User: The target is a bacterial protein annotated as dihydroorotate dehydrogenase, and the binder is a nanobody.

Target sequence: MDAEIRLVYVTTPDPDIARAIARDVVAGGLAACANILPGMESLYRWLGKLAQAAETVLILKCRAAGFAALAARVKALHPYDVPCIIALPVSDGTPDYLNWLVRESAGVAMPVDEETM

Starting nanobody: EVQLVESGGGLVQPGRSLTLSCAASGFTIKYYAMGWYRQAPGKQRELVAAINTGTTVYADSVKGRFTISRDNAKNSIYLQMNSLRPEDTALYYCAAAKGGYTDNFKYWGQGTQVTVSS

Predicted starting complex, target first:
């Protein structure tokens, strides 16, 4: 049986980008929640050299069926040409939390609040 | 509209220094990879130096003589060229690519000529 929930690992250049993506995809119901972990260090190859940058980890949780839509929206908002957006299946979790994740990642956008717009 | 405008080229004697500038408009360079390329007559365009958020890269032929730098507040990059040699004579182009782990420089300036001659 395929896992119903995905833990989605995204890296961003800074926390401001991570917050902008998180706000959009959580408010839009594509992800149930977001965790933003600043202070990550990336090492990678670039133009034949070892490159290094301070970056941010953005973790999103969504339905497996919703991953394609979530990933497309994250890519659209991400400043990189080829951003890191990968998913891991969630093999287990406490039932109440998993039920909450399914409910809150159904792709139903939050109502627009006139006072916060 | 994305635009890159190079300046600072000219005629200099061997062993002298020159600073190139590239001003970007229509985008913020902060999240872009930026670079300097050069093309001598009859030769292919080659990478001189590139910079992203945390790393610089130089062609072997310019290491220790050229320094790329970035000023996000002025939305500009620079190339400090020291100990210039006749083989550095070329049209120098500013280039930009969206960031990330792969790199495809899609945006180019019109170039500024550097001529090193006695």
């Amino acid at each position: 049986m395929d896992a119903e929930i995905r833990l989605v690992y995204v890296t961003t250049p800074d926390p401001d980008i991570a917050r902008a993506i998180a706000r959009d995809v959580v408010a839009g119901g594509l992800a149930a929640c977001a965790n933003i972990l600043p202070g990550m260090e990336s090492l990678y190859r670039w133009l034949g050299k070892l490159a290094q940058a301070a970056e941010t980890v953005l973790i999103l949780k969504c339905r497996a069926a919703g991953f394609a839509a979530l990933a497309a929206r994250v890519k659209a908002l991400h400043p990189y040409d080829v951003p890191c957006i990968i998913a891991l299946p969630v093999s287990d979790g406490t039932p109440d939390y998993l039920n909450w994740l399914v409910r809150e990642s159904a792709g139903v956008a939050m109502p627009v609040d006139e006072e916060t717009m | 509209e994305v635009q890159l405008v190079e300046s600072g080229g000219g005629l200099v004697q061997p062993g002298r220094s020159l600073t190139l500038s590239c001003a970007a408009s229509g985008f913020t360079i902060k999240y872009y990879a930026m670079g300097w390329y050069r093309q001598a007559p009859g030769k292919q365009r080659e990478l001189v130096a590139a910079i992203n958020t945390g790393t610089t890269v130089y062609a072997d032929s310019v290491k220790g003589r050229f320094t790329i730098s970035r000023d996000n507040a002025k939305n500009s990059i620079y190339l400090q060229m020291n100990s210039l040699r006749p083989e550095d004579t070329a049209l120098y182009y500013c280039a930009a690519a969206k960031g990330g782990y792969t790199d495809n420089f899609k945006y180019w300036g019109q170039g500024t000529q550097v001529t090193v001659s006695s």

What is the site like?

Advisor: It spans target strand residues, including Tyr44, Trp46 and Glu55, and loops bearing Pro13, Asp14, Leu47 and His78 to Asp81. Numbering is sequential along each chain, with no antibody scheme. All structures and binding changes here are computed, not measured. Each variant is made from the best design so far, the reference.

User: Binder Gly100 in CDR3 only grazes target Tyr80. Does binding survive G100W intact?

Advisor: Yes, and it is predicted to improve, making this the reference. Trp100 lies against target Pro13, Ala53, Glu55 and Tyr80, probably filling space that glycine leaves empty. Binder Lys98 also gains a backbone hydrogen bond with target Asp81.

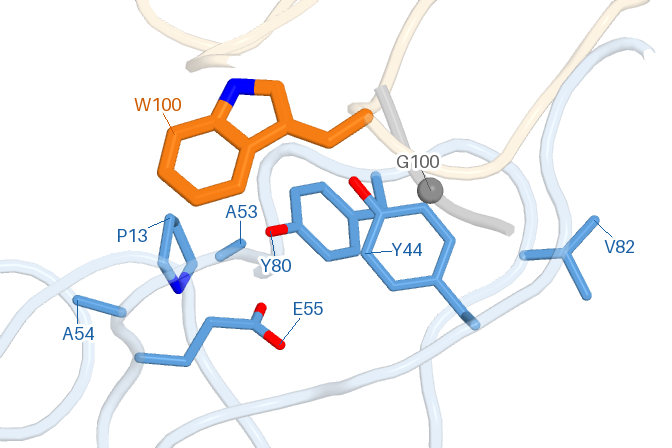
G100W near target Pro13, Ala53, Glu55 and Tyr80, with the old residue gray, the new orange and the target blue. Here and below, any dashes link polar atoms that lie close in one sampled model; a bond that most other predictions lack is treated as absent in the text.

User: Binder Thr55 in CDR2 touches target Trp46, Lys49 and Ala51, while binder Tyr101 hydrogen-bonds to target Ser42 and Glu55 and meets Tyr44 and Tyr80. Following T55R+Y101I, how does binding compare?

Advisor: It is predicted to be far worse than the reference. Arg55 keeps its contacts and bonds to the target's Leu50 backbone, but Ile101 only brushes target Val82. Losing tyrosine's interactions is the likelier cause, though neither change is isolated.

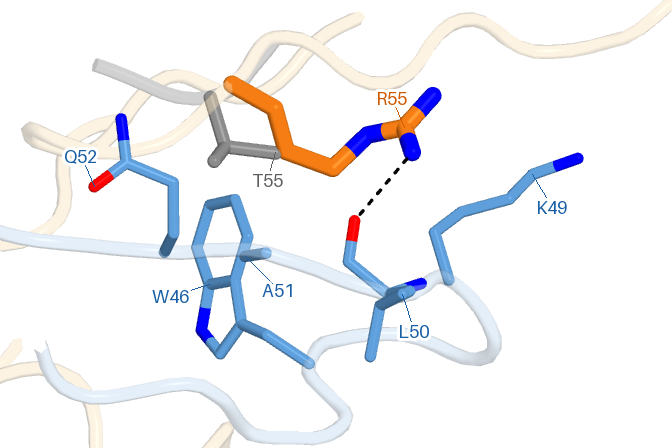
T55R beside target Trp46, Lys49, Leu50 and Ala51.

User: Is Y101R, replacing that same tyrosine, a stronger or weaker binder?

Advisor: Neither, it is predicted to be about on par, so the reference stays. Arg101 still reaches target Ser42 and Tyr44 and forms a salt bridge with Glu55, so a long polar side chain can apparently replace the ring.

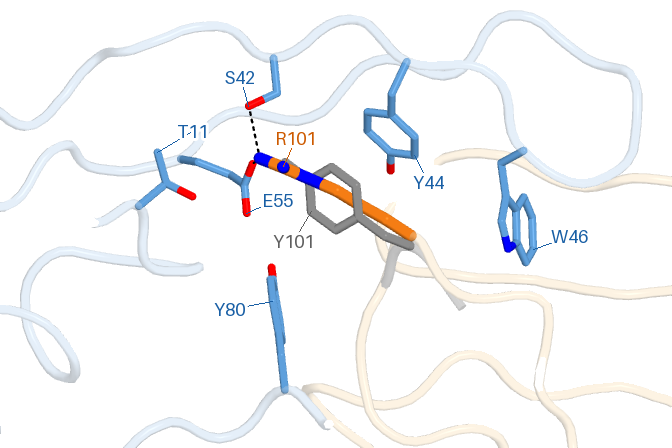
Y101R beside target Ser42, Tyr44 and Glu55.

User: Binder Gly54 in CDR2 has no lasting contact, and Thr102 in CDR3 bonds through its backbone to target Trp46. Does G54N+T102S bind more tightly?

Advisor: Yes, more tightly in the prediction, and both changes carry forward. Asn54 hydrogen-bonds to the target's Gln52 backbone, while Ser102 keeps the Trp46 bond and adds one to target Asp81. Either could account for the gain.

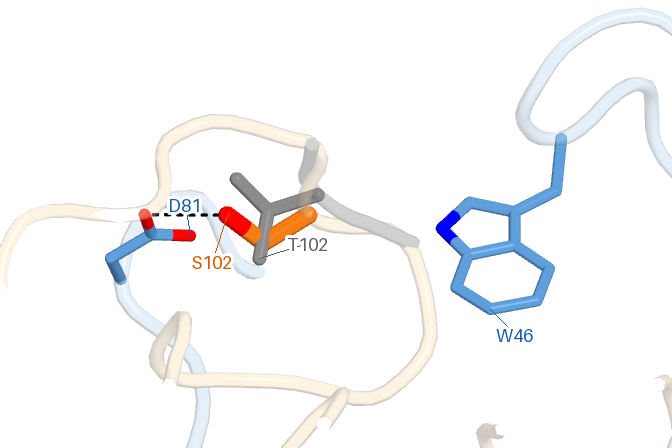
T102S beside target Trp46 and Asp81.

User: Binder Trp100 covers target Pro13, Ala53, Glu55 and Tyr80. Is binding preserved, improved or reduced following W100P?

Advisor: Predicted binding is greatly reduced. Pro100 makes a backbone bond to target Trp46 but retains only Tyr80 from that patch. Its ring is probably too small to span the surface and may constrain the loop.

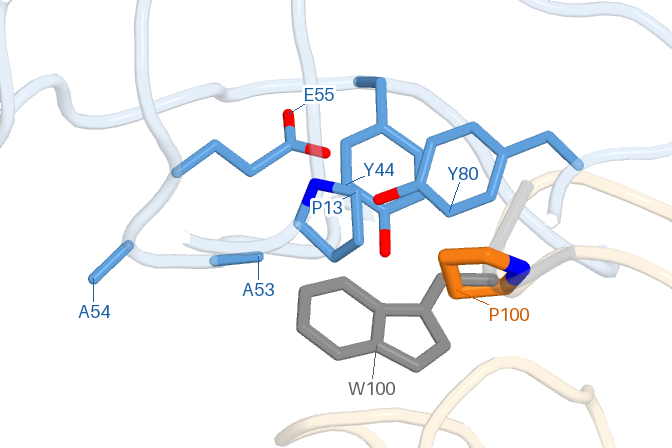
W100P beside target Pro13, Ala53, Glu55 and Tyr80.

User: Binder Val57 in CDR2 rests against target Trp46, Leu47 and Lys49, and binder Gly99 skims target Pro79 and Tyr80. With V57W+G99T, does the binder become less sticky?

Advisor: Yes, far less sticky, as modelled. Trp57 retains only Leu47. Thr99 meets Tyr80 and bonds to the target's Asp81 backbone, but binder Lys98 loses its own bond there and its hold on Pro79 and Tyr80. Either larger residue may crowd the interface.

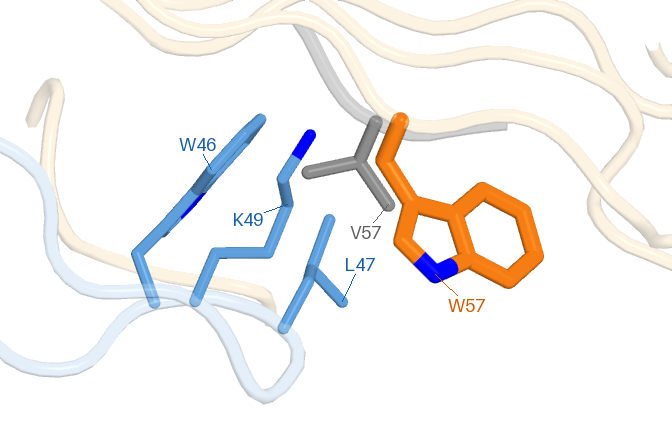
V57W beside target Trp46, Leu47 and Lys49.

User: Binder Lys98 runs along target Pro79 to Asp81, Trp100 covers its patch, and Ser102 bonds to target Trp46 and Asp81. Does binding survive K98R+W100G+S102T intact?

Advisor: No, it is predicted to weaken sharply. Arg98 gains a salt bridge with Asp81, but Gly100 makes only glancing contacts and Thr102 lacks the Asp81 bond. Given the earlier gain from G100W, removing tryptophan probably costs most.

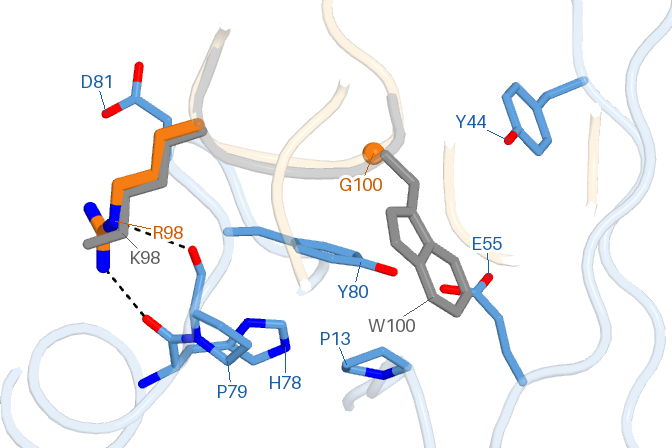
K98R+W100G beside target Pro13, Glu55, Tyr80 and Asp81.

User: Binder Tyr31 in CDR1 nestles among target Pro13, Asp14, Ile17 and Pro79, hydrogen-bonding to Asp14. How does Y31N compare with the reference?

Advisor: It is expected to bind far worse. Asn31 touches only Pro13. Although polar, asparagine seems too short to keep the hydrogen bond, and it offers no ring to the prolines and isoleucine.

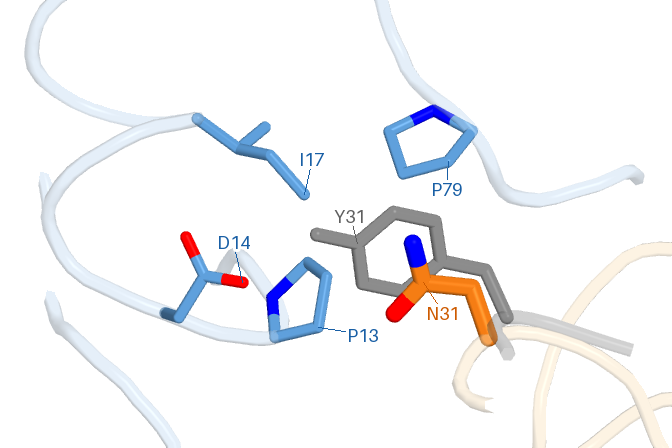
Y31N beside target Pro13, Asp14, Ile17 and Pro79.

User: Y31V+Y101I+S102I replaces that tyrosine too, along with the binder side chains bonded to target Ser42, Glu55 and Asp81. Is this variant stronger or weaker?

Advisor: Much weaker, by prediction. Val31 keeps only target Pro13, and Ile101 and Ile102 hardly reach the target. Branched hydrophobic residues apparently cannot replace these rings and hydroxyls, though each change's share is unknown.

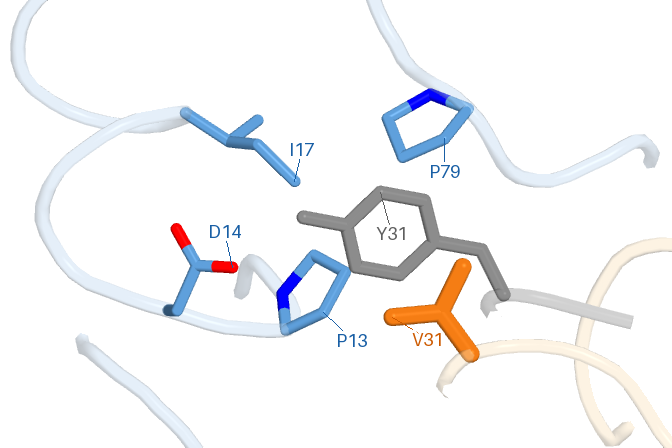
Y31V beside target Pro13, Asp14, Ile17 and Pro79.

User: Binder Thr53 in CDR2 touches target Ala53, binder Tyr101 bonds to target Ser42 and Glu55, and binder Asp103 grazes target Trp46 and Leu47. Does T53V+Y101R+D103T bind more tightly?

Advisor: Yes, it is computed to bind more tightly and becomes the reference. Val53 stays against Ala53, and Arg101 here contacts only target Tyr44. Binder Thr103 and Phe105 both settle against Leu47. Since Y101R alone is neutral, better cover of that leucine may explain the gain, though Val53 could contribute.

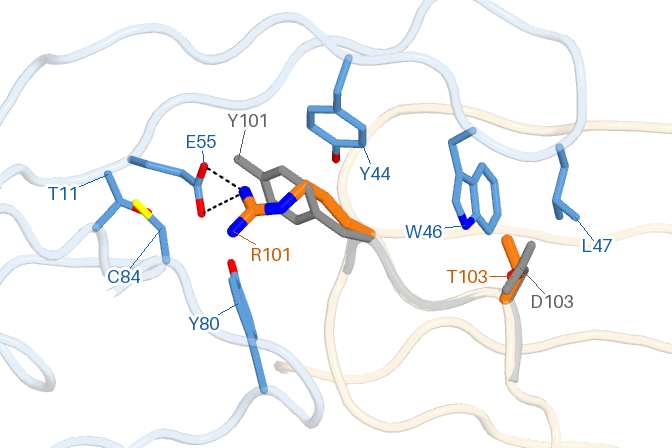
Y101R+D103T beside target Tyr44, Trp46, Leu47 and Glu55.

User: Binder Val53 and Thr103 now meet target Ala53 and Leu47, respectively. Is binding preserved, improved or reduced following V53M+T103Y?

Advisor: Reduced, according to the prediction. Met53 finds no stable partner, and Tyr103 touches Leu47 while binder Phe105 loses it. The larger side chains may fit less well.

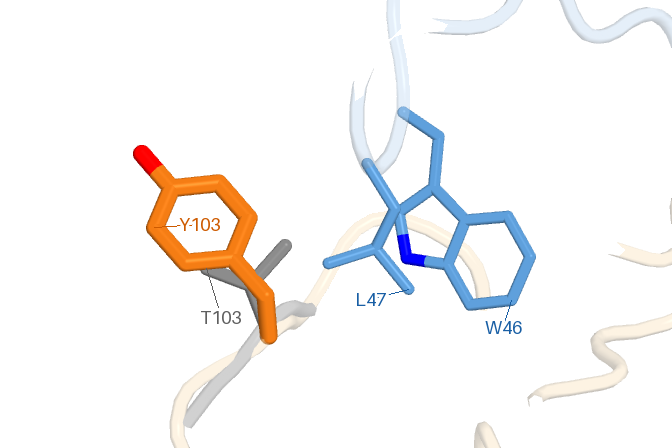
T103Y beside target Trp46 and Leu47.

User: Binder Lys98 lies along target Pro79 and Tyr80 and pairs backbones with Asp81. Does binding survive K98R intact?

Advisor: Yes, predicted binding is intact, and the reference stays. Arg98 keeps those contacts and adds hydrogen bonds to the target's His78 and Pro79 backbones. These bring no clear benefit, perhaps because they merely replace bonds to water.

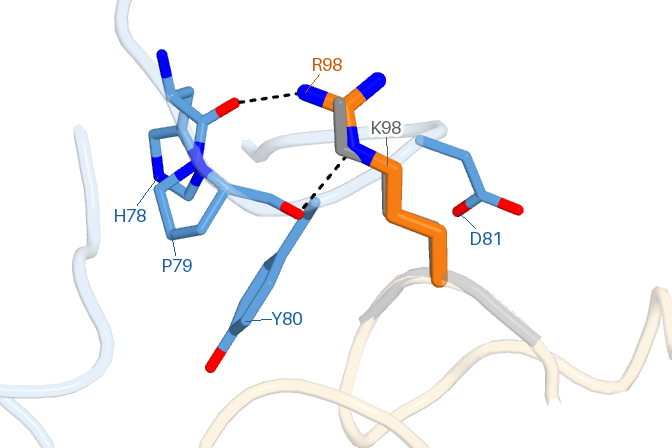
K98R beside target His78, Pro79, Tyr80 and Asp81.

User: Binder Ser102 hydrogen-bonds to target Asp81 and, through its backbone, Trp46. Following S102D, how does binding compare?

Advisor: It is modelled as comparable, and serine stays. Asp102 keeps the backbone bond but puts a negative charge near Asp81. A new salt bridge from binder Lys106 to Asp81 may offset the repulsion.

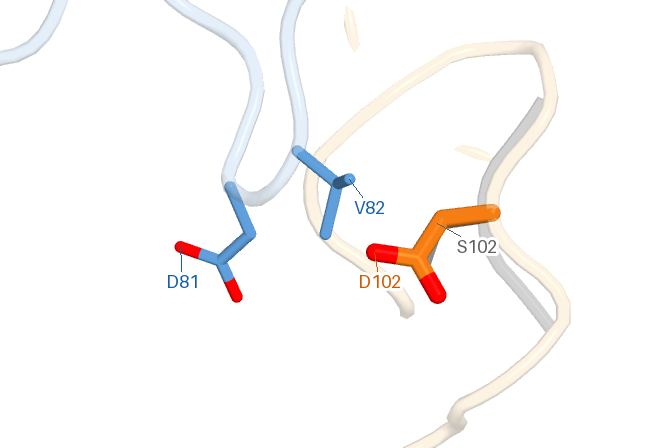
S102D beside target Asp81 and Val82.

User: Binder Ala50 in CDR2 sits against target Trp46, and binder Thr103 against target Leu47. Is A50I+T103Y stronger or weaker?

Advisor: Far weaker in the prediction. Ile50 touches both target residues and Tyr103 keeps Leu47, but binder Ala33, Val57 and Ser102 lose their respective contacts with target Trp46, Leu47 and Asp81. The added bulk may push the surfaces apart.

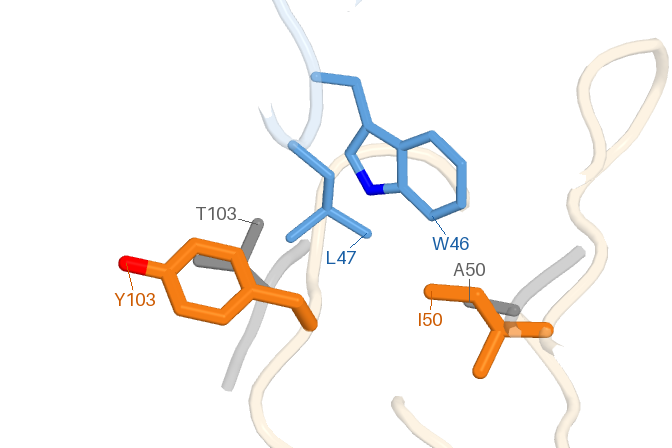
A50I+T103Y beside target Trp46 and Leu47.

User: Binder Asn54 bonds to the target's Gln52 backbone, and binder Lys98 follows target Pro79 to Asp81. Does N54G+K98R bind more tightly?

Advisor: No, about as tightly by prediction, so the reference holds. Gly54 loses its bond, while Arg98 again bonds to the target's His78 and Pro79 backbones. As K98R alone is neutral, Asn54 seems dispensable here.

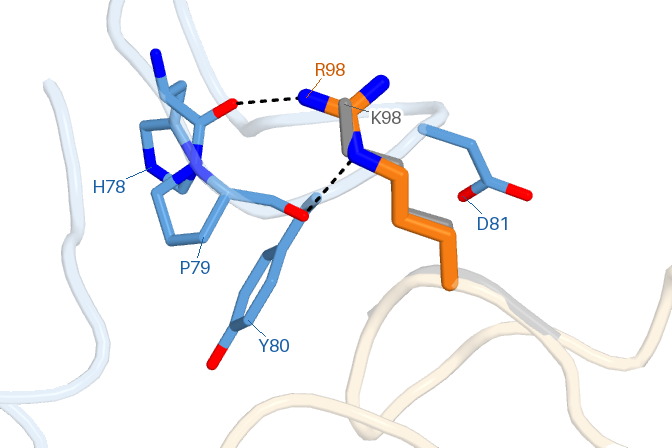
K98R beside the target loop from His78 to Asp81.

User: Binder Gly99 lightly touches target Pro79 and Tyr80. Is binding preserved, improved or reduced following G99K?

Advisor: Computed binding is greatly reduced. Lys99 leans on Tyr80, but binder Lys98 shifts from Pro79 and Tyr80 toward target Asp81, and binder Asn54 loses its hydrogen bond. The loop may need glycine's small size or backbone freedom to seat properly.

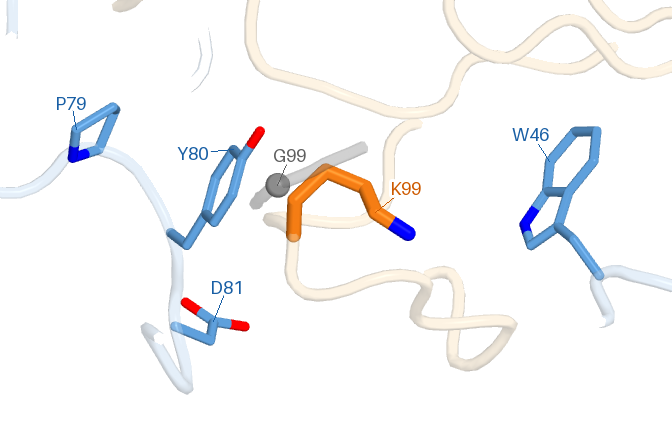
G99K beside target Trp46, Pro79, Tyr80 and Asp81.

User: Binder Lys30 in CDR1 forms a salt bridge with target Asp14. With K30V+G99S, which also replaces that glycine, does the binder become less sticky?

Advisor: Yes, it is predicted to be far less sticky. Val30 loses the bridge. Ser99 takes over target Tyr80 from binder Lys98, and binder Ser102 loses its bond to target Asp81. Even serine may disturb the loop, although the missing bridge could matter too.

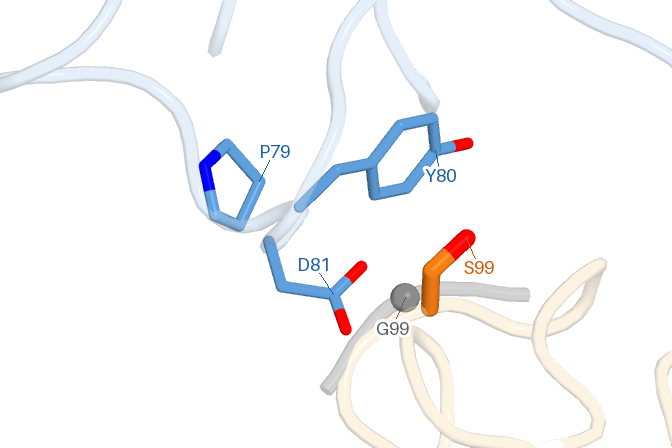
G99S beside target Pro79, Tyr80 and Asp81.

User: Which design is best overall?

Advisor: The one carrying T53V+G54N+G100W+Y101R+T102S+D103T. It is predicted to bind far better than the start, with a confidently modelled interface.

Final nanobody: EVQLVESGGGLVQPGRSLTLSCAASGFTIKYYAMGWYRQAPGKQRELVAAINVNTTVYADSVKGRFTISRDNAKNSIYLQMNSLRPEDTALYYCAAAKGWRSTNFKYWGQGTQVTVSS

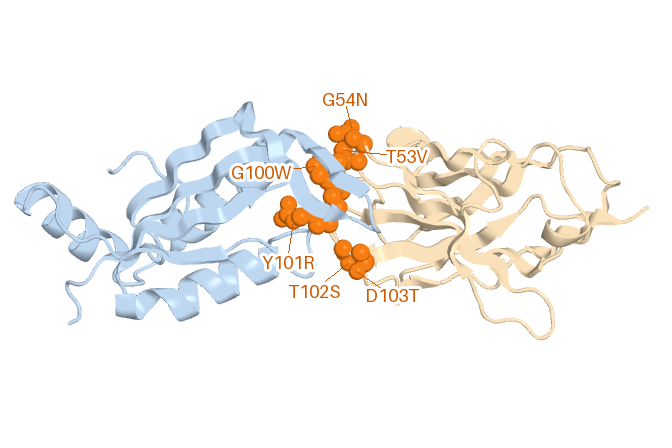
The final complex, with the target pale blue, the binder pale orange and side chains that differ from the start as orange spheres.

User: What does this target want from a binder?

Advisor: The predictions favor large aromatics at two binder positions: Tyr31 against target Pro13, Asp14, Ile17 and Pro79, and Trp100 across target Pro13, Ala53, Glu55 and Tyr80. They also favor glycine at 99, which seems to let lysine or arginine at 98 follow the target's Pro79 to Asp81 loop.

Around target Trp46 and Leu47, they favor compact binder residues such as Ala33, Ala50, Val57 and Thr103. Binder position 101 accepts tyrosine or arginine against target Tyr44, and 102 accepts serine or aspartate. Keeping binder Lys30 opposite target Asp14 looks prudent.

The predictions argue against shrinking binder residues 31 or 100 and against adding a side chain at 99. Isoleucine at 101 and extra bulk at 50, 53, 57 or 103 also look unfavorable, though that evidence comes only from combined changes. A new contact appears to be worth little when it costs neighboring residues theirs.